Q: The target is an acylphosphatase from Pseudomonadota, with this sequence: MQFQNILQFDKARWMMAKRLTIEGRVQGVGYRASFAGTALALGLAGWVRNRRNGAVEACIDGDAAAIETIILWAKRGPPAALVRNVTIEDAGELLLSDGSFKILPTQ

The binder is a nanobody (VHH), which starts as: QGQLVESGGGLVQPGGSLRLSCADAGDKSGASTVAWYRQAPGKERELVARIAPSGSTYYADFVKGRFTISRDNAKSTLYLQMNSLKPEDTAMYYCARYVLWGGGNGSEYWGQGTRVTVSA

This is the structural model for those sequences.
Amino acid sequence: MQFQNILQFDKARWMMAKRLTIEGRVQGVGYRASFAGTALALGLAGWVRNRRNGAVEACIDGDAAAIETIILWAKRGPPAALVRNVTIEDAGELLLSDGSFKILPTQ
Amino acid sequence: QGQLVESGGGLVQPGGSLRLSCADAGDKSGASTVAWYRQAPGKERELVARIAPSGSTYYADFVKGRFTISRDNAKSTLYLQMNSLKPEDTAMYYCARYVLWGGGNGSEYWGQGTRVTVSA
């Protein structure tokens, strides 16, 4: 495979779902609701939830440009949030297979 | 105000076709994610199809190639072409529009729904 062909791959065809772990003052500040609204507006599938350790966790899948957009948003969050770190990992499978975006119960 | 209006529902025999329309006079740009949902009696509302601003589409697994979502930006109208209808497709069908506006916040707009009944 030539180097040029790798750079020309359709990014959407090679995108895996992404898992985000968001740390900081991110609970009780409207983070999940704002994340979900942004995801829906961008046409993304997945979910967002609080973790009992104080983090917010999300899984997202969709167009590569939409994924990049929400990741940039996630690093800032809603006005009341103070995001210290966003860890981004490839997710193997999306937990919800119905294409929706949902807020899940805290775990 | 800001409300979407669905039409095109009705009673159809199994194997038949219907075309649903959703008028959205408030969106002339076509820059929103738009979707069709359905809710059968006793069941939760579920996504049927979605079209993102990029034009990328998503279809629920149960669609199995029978439905096609499309958008006419000049008319601000969303469509769902439904072919090979089955009794299991009987539901209220709703359109939705999701708009991102400043600060990363989104707004969602919903119609009142149009009923589809598939019965012999």

Where do they meet?

A: With each chain numbered sequentially, the site spans a target helix around T38, L40 and A41, the following loop at G43, and loops at D63 and S97 to G99. The binder reaches it with all three CDR loops and framework residue L47. Every structure and binding outcome here comes from computation rather than experiment.

Q: Call the running best the template. How does the first candidate, G104R in CDR3, compare with it?

A: It comes out behind in the prediction. The backbone of binder G104 hydrogen-bonds to target T38, while the arginine candidate cannot be placed reliably, leaving the cause unclear.

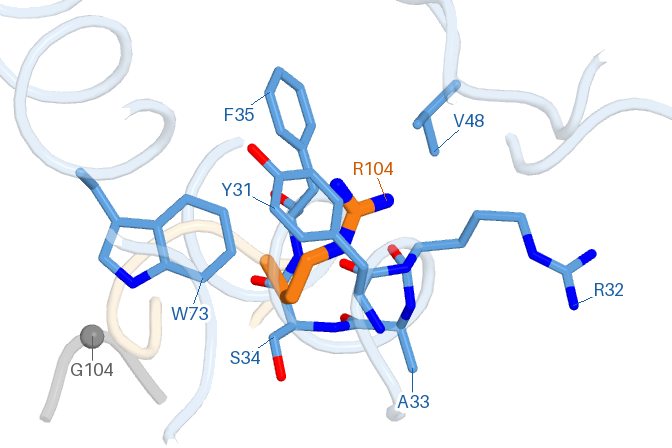
G104R overlaid on the template's pose, with the old residue gray, the new one orange, and target residues including S34 and W73 blue. Here and below, any dashes link polar atoms that lie close in one sampled model; some don't hold up in repeat predictions, and the text doesn't count them.

Q: What about Y58N in CDR2?

A: That change is expected to hurt. The tyrosine lies against target D98 and G99 and hydrogen-bonds to the backbone of S97 and G99. Asparagine gives no dependable pose, perhaps because it is too short to cover this loop.

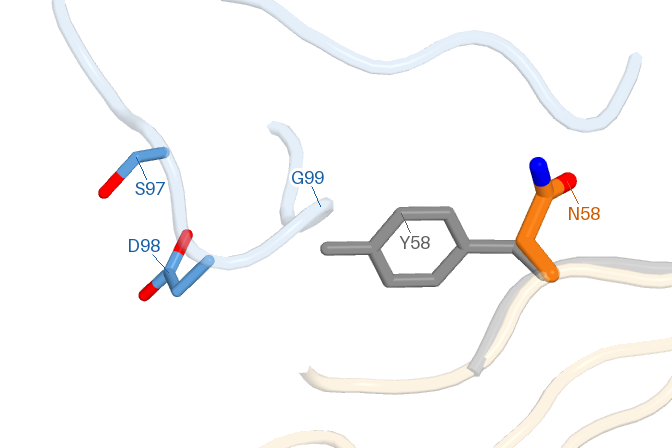
Y58N overlaid on the template's pose near target S97, D98 and G99.

Q: And R50Y, also in CDR2?

A: It is inferior by the score. Binder R50 bridges two target loops through hydrogen bonds to the backbone of G43 and G99. With tyrosine the placement is uncertain; a lone hydroxyl probably cannot replace arginine's spread of donors.

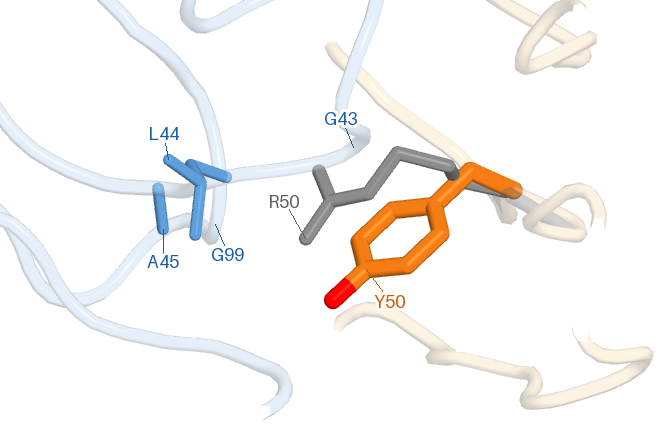
R50Y overlaid on the template's pose near target G43 and G99.

Q: What does E108M do in CDR3?

A: It brings a predicted loss. The glutamate only grazes target L40, yet methionine leaves the complex poorly defined. So faint a contact does not explain the result.

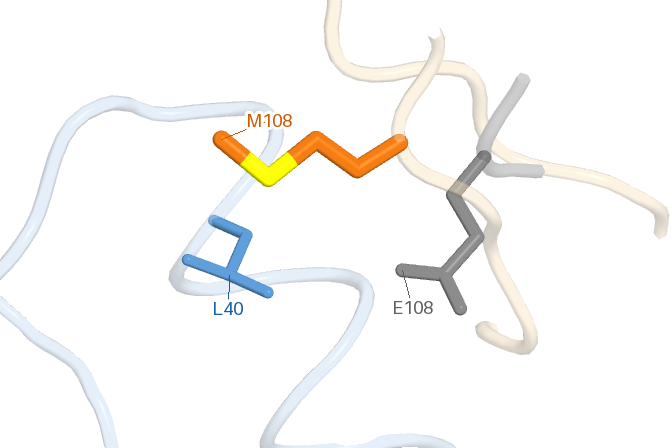
E108M beside target L40.

Q: How does Y98L in CDR3 fare?

A: It is less likely to bind, by the model. Binder Y98 rests on target L40 and A41, and the leucine candidate has no reliable pose. A branched side chain may cover this helix surface less well than a flat ring.

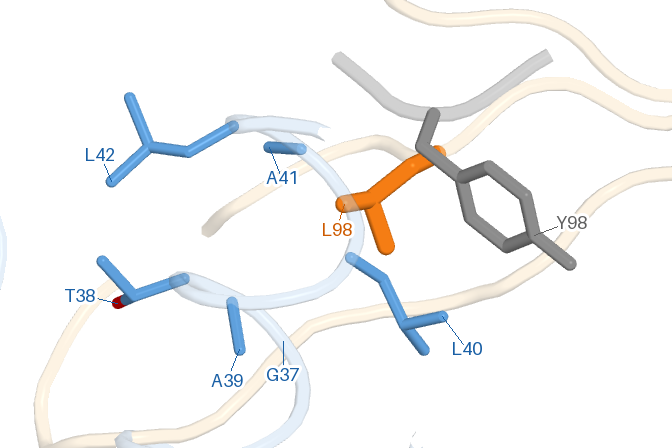
Y98L overlaid on the template's pose near target L40 and A41.

Q: What happens with Y58T?

A: It falls behind in the prediction, with no trustworthy placement. Threonine keeps a hydroxyl but presumably lacks the reach and breadth that tyrosine offers target D98 and G99.

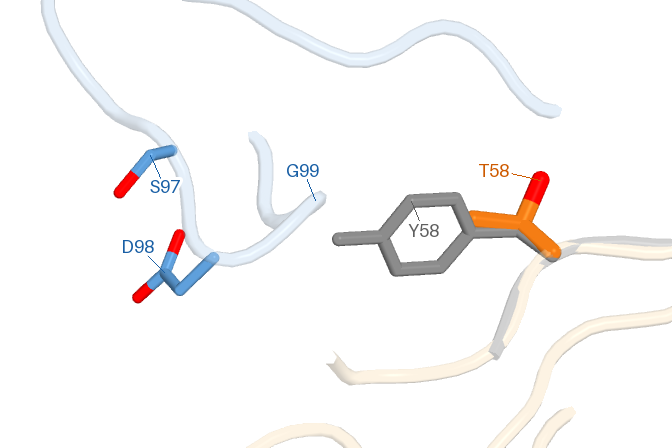
Y58T overlaid on the template's pose near target S97, D98 and G99.

Q: And T33W in CDR1?

A: This is a predicted loss. The threonine nestles against target A41 and G43, hydrogen-bonding to their backbone. Tryptophan yields no convincing pose, plausibly because it removes the hydroxyl and crowds a close approach.

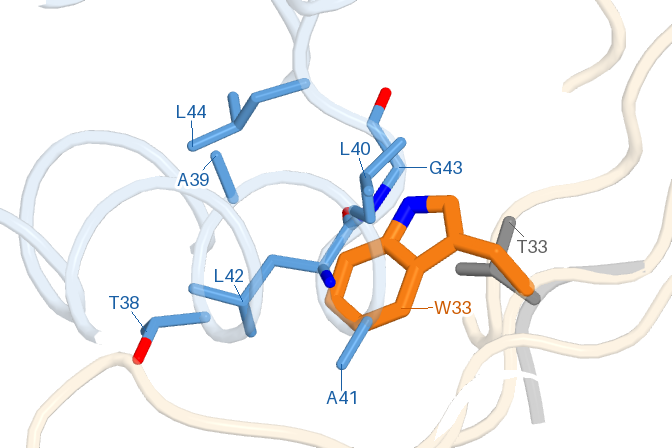
T33W overlaid on the template's pose near target A41 and G43.

Q: What about P53I in CDR2?

A: It is inferior by the score, so the starting design remains the template. The proline just brushes target A41, and the isoleucine candidate's placement is unclear. Proline may be shaping the binder loop, though the contacts cannot establish that.

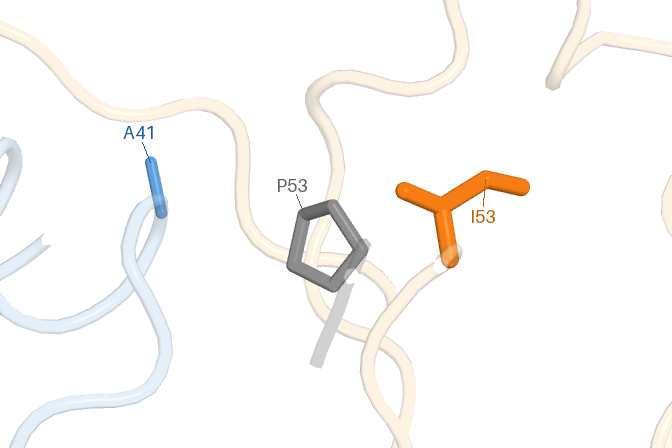
P53I overlaid on the template's pose near target A41.

Q: How does Y98F compare?

A: It is a large predicted gain and becomes the template. Phenylalanine keeps the packing against target L40 and A41. Elsewhere, binder T33 adds a hydrogen bond to the backbone of target L40, while binder L100 loses its packing against target A41. Given leucine's result, this nonpolar patch seems to prefer an aromatic ring, without a hydroxyl that may be costly to bury.

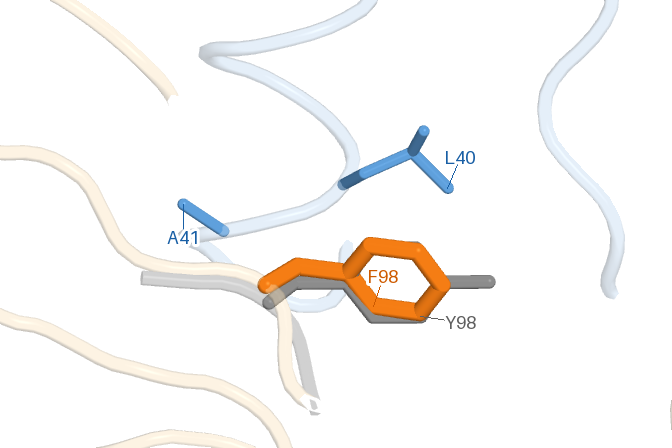
Y98F beside target L40 and A41.

Q: On that template, what does Y58F do?

A: It is about level by the score, so tyrosine stays. The ring still covers target D98 and G99, and losing the hydrogen bond to the G99 backbone appears to cost little.

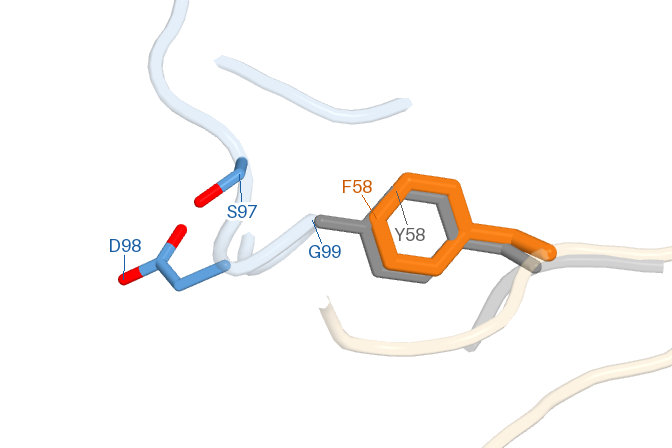
Y58F beside target S97, D98 and G99.

Q: And Y58N in this background?

A: It comes out far behind in the prediction, without a dependable pose. Since phenylalanine is tolerated, the likely problem is the missing ring over target D98 and G99.

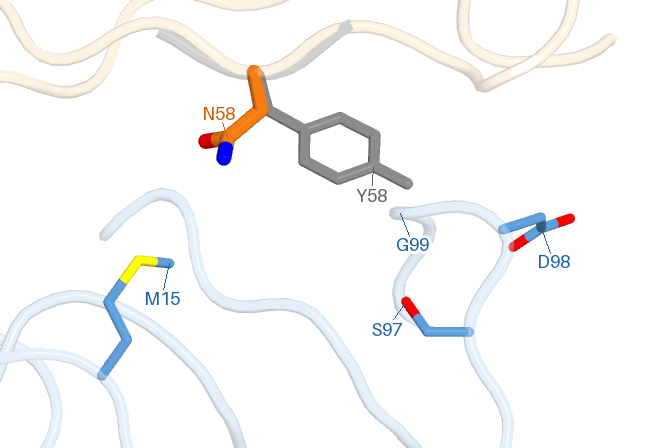
Y58N overlaid on the template's pose near target M15, S97, D98 and G99.

Q: What about R50I?

A: It is expected to hurt a great deal, and the binder's placement becomes uncertain. Isoleucine's side chain cannot donate hydrogen bonds, so it presumably breaks the bridge between target G43 and G99.

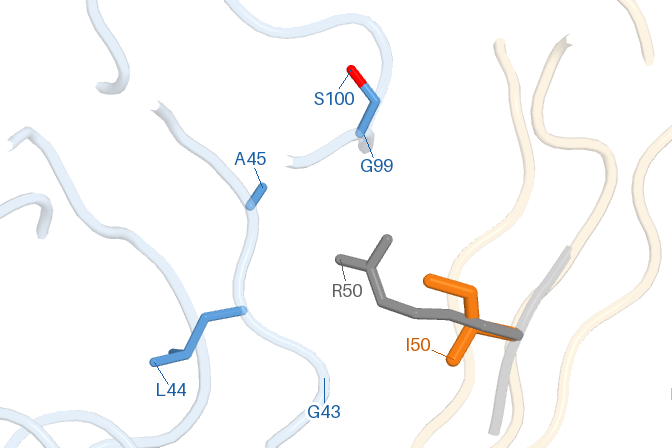
R50I overlaid on the template's pose near target G43, G99 and S100.

Q: How does A31I in CDR1 fare?

A: It is superior by the score and joins Y98F in the template. Alanine skims target A41, while isoleucine lightly touches both A41 and L42. Extra nonpolar coverage may help, though such slight contacts are an incomplete explanation.

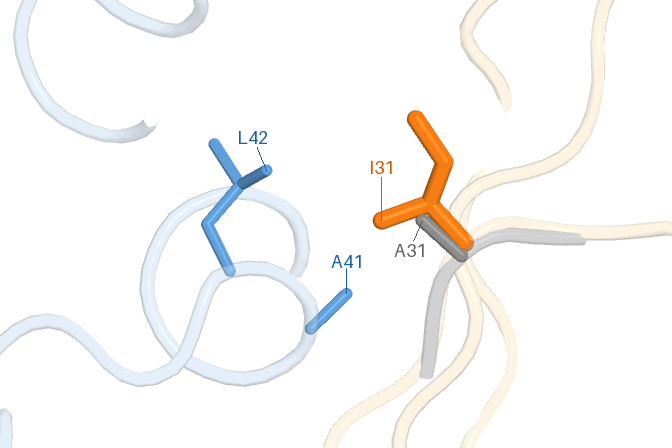
A31I beside target A41 and L42.

Q: What happens with P53G?

A: It is a predicted loss, so proline stays. In this template the proline sits against target L42, whereas glycine makes no lasting contact. A backbone hydrogen bond that binder G104 now makes to target W73 also disappears. Glycine may loosen the fit by removing surface and adding flexibility.

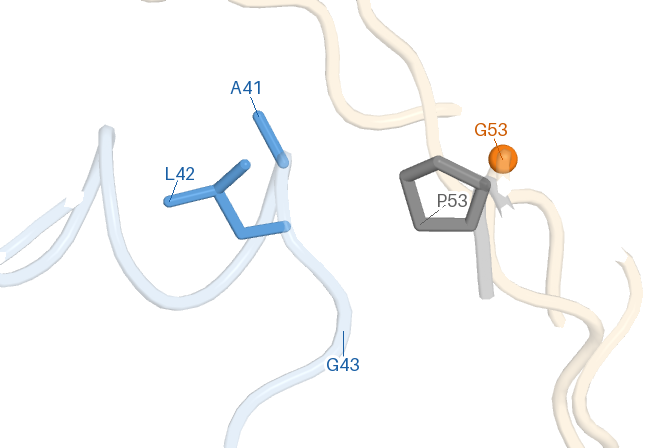
P53G beside target A41, L42 and G43.

Q: And Y58F, with A31I present?

A: The prediction is essentially unchanged, and the template keeps tyrosine. Hydrogen bonds to the backbone of target D98 and G99 vanish while the packing remains, again suggesting that the ring matters most.

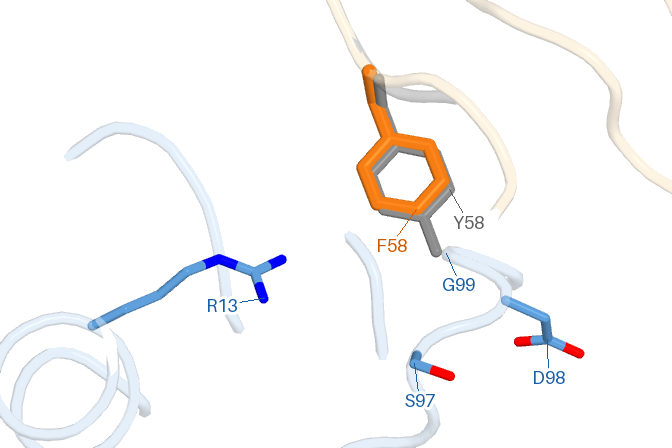
Y58F beside target R13, S97, D98 and G99.

Q: What does R50L do?

A: That candidate is much less likely to bind, by the model, and has no reliable pose. Like isoleucine, leucine offers no side-chain donors to target G43 and G99. Together with tyrosine's result, this points to a need for arginine's reach and hydrogen bonding.

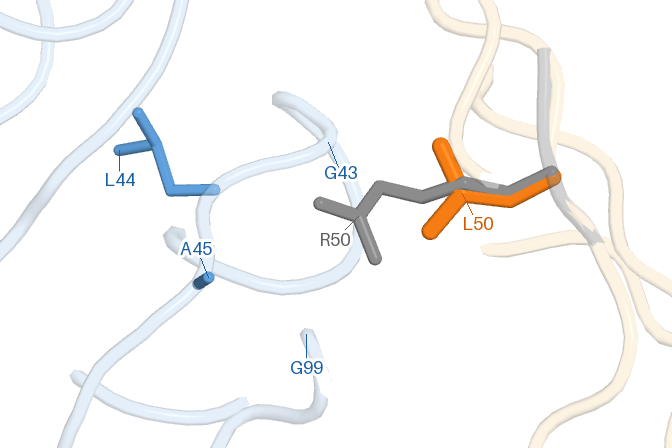
R50L overlaid on the template's pose near target G43 and G99.

Q: How about G106P in CDR3?

A: It comes out ahead in the prediction and is carried forward. Glycine has no consistent target contact, whereas proline lies against S34 and G37 on the target helix. Its ring probably suits the open surface at G37, which lacks a side chain, and may also stiffen the binder loop.

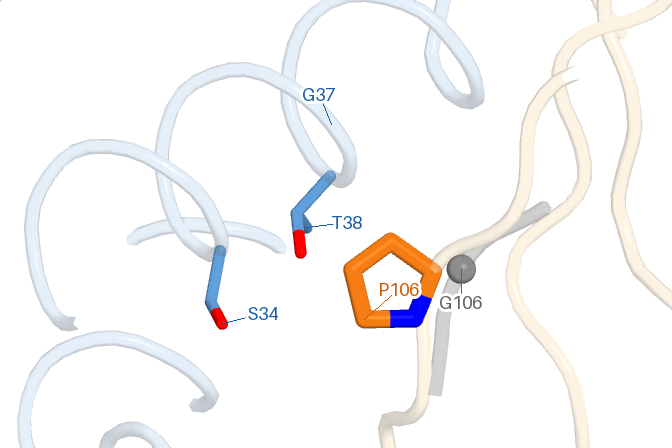
G106P beside target S34, G37 and T38.

Q: What about G104V?

A: It roughly ties by the score, so glycine stays. Both residues hydrogen-bond to target W73 through their own backbone, which may explain the tolerance. Arginine's loss in the starting design cautions against assuming that any side chain fits.

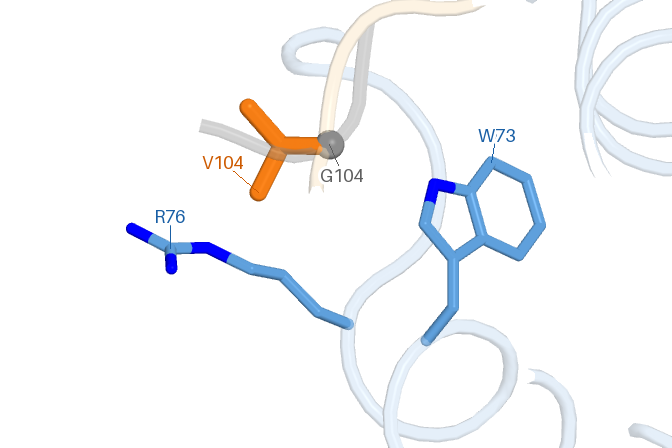
G104V beside target W73 and R76.

Q: And A52S in CDR2?

A: It is expected to make little difference and is not kept. Alanine and serine both sit in glancing contact with target L42, G43 and D63, and the added hydroxyl finds no hydrogen-bond partner on the target.

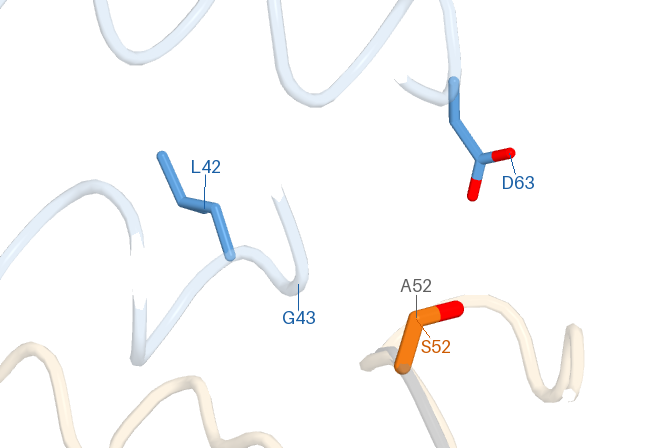
A52S beside target L42, G43 and D63.

Q: Which candidate ranks best overall?

A: The template carrying A31I, Y98F and G106P. It is far ahead of the start in the prediction, with a confidently modelled interface.

Its sequence is: QGQLVESGGGLVQPGGSLRLSCADAGDKSGISTVAWYRQAPGKERELVARIAPSGSTYYADFVKGRFTISRDNAKSTLYLQMNSLKPEDTAMYYCARFVLWGGGNPSEYWGQGTRVTVSA

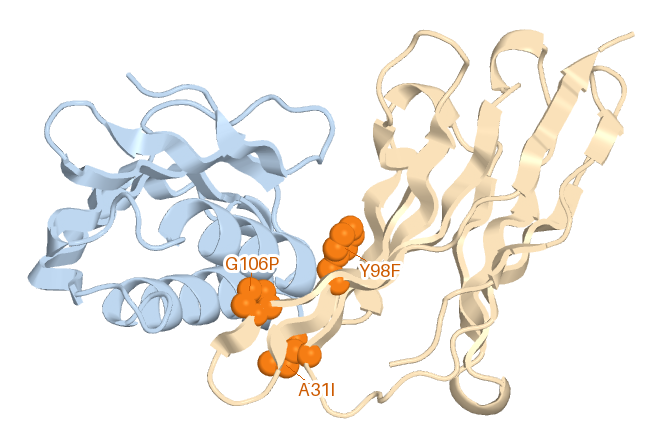
The whole final complex, with the target pale blue, the binder pale orange, and the side chains changed by A31I, Y98F and G106P as orange spheres.

Q: What does this target want from a binder?

A: The predictions favor hydrogen bonds to its exposed backbone, surrounded by close packing. Binder T33 supplies a small hydroxyl-bearing side chain at target L40, A41 and G43, and binder R50 a long donor linking target G43 and G99. Binder position 58 needs an aromatic ring over target D98 and G99, with tyrosine and phenylalanine about equal. Binder position 98 does best with phenylalanine against target L40 and A41.

Around that core, they favor isoleucine at binder position 31 and prolines at 53 and 106 along the target helix, with glycine or valine at 104 offering its backbone to target W73. Binder S54 hydrogen-bonds to target D63, and binder L47 and L100 rest on target G99 and T38 respectively, but no candidate tests their importance.

The predictions argue against replacing binder R50 or P53, removing the rings at 58 and 98, or putting tryptophan at 33. Arginine at 104 and methionine at 108 are also disfavored, at least in the starting design.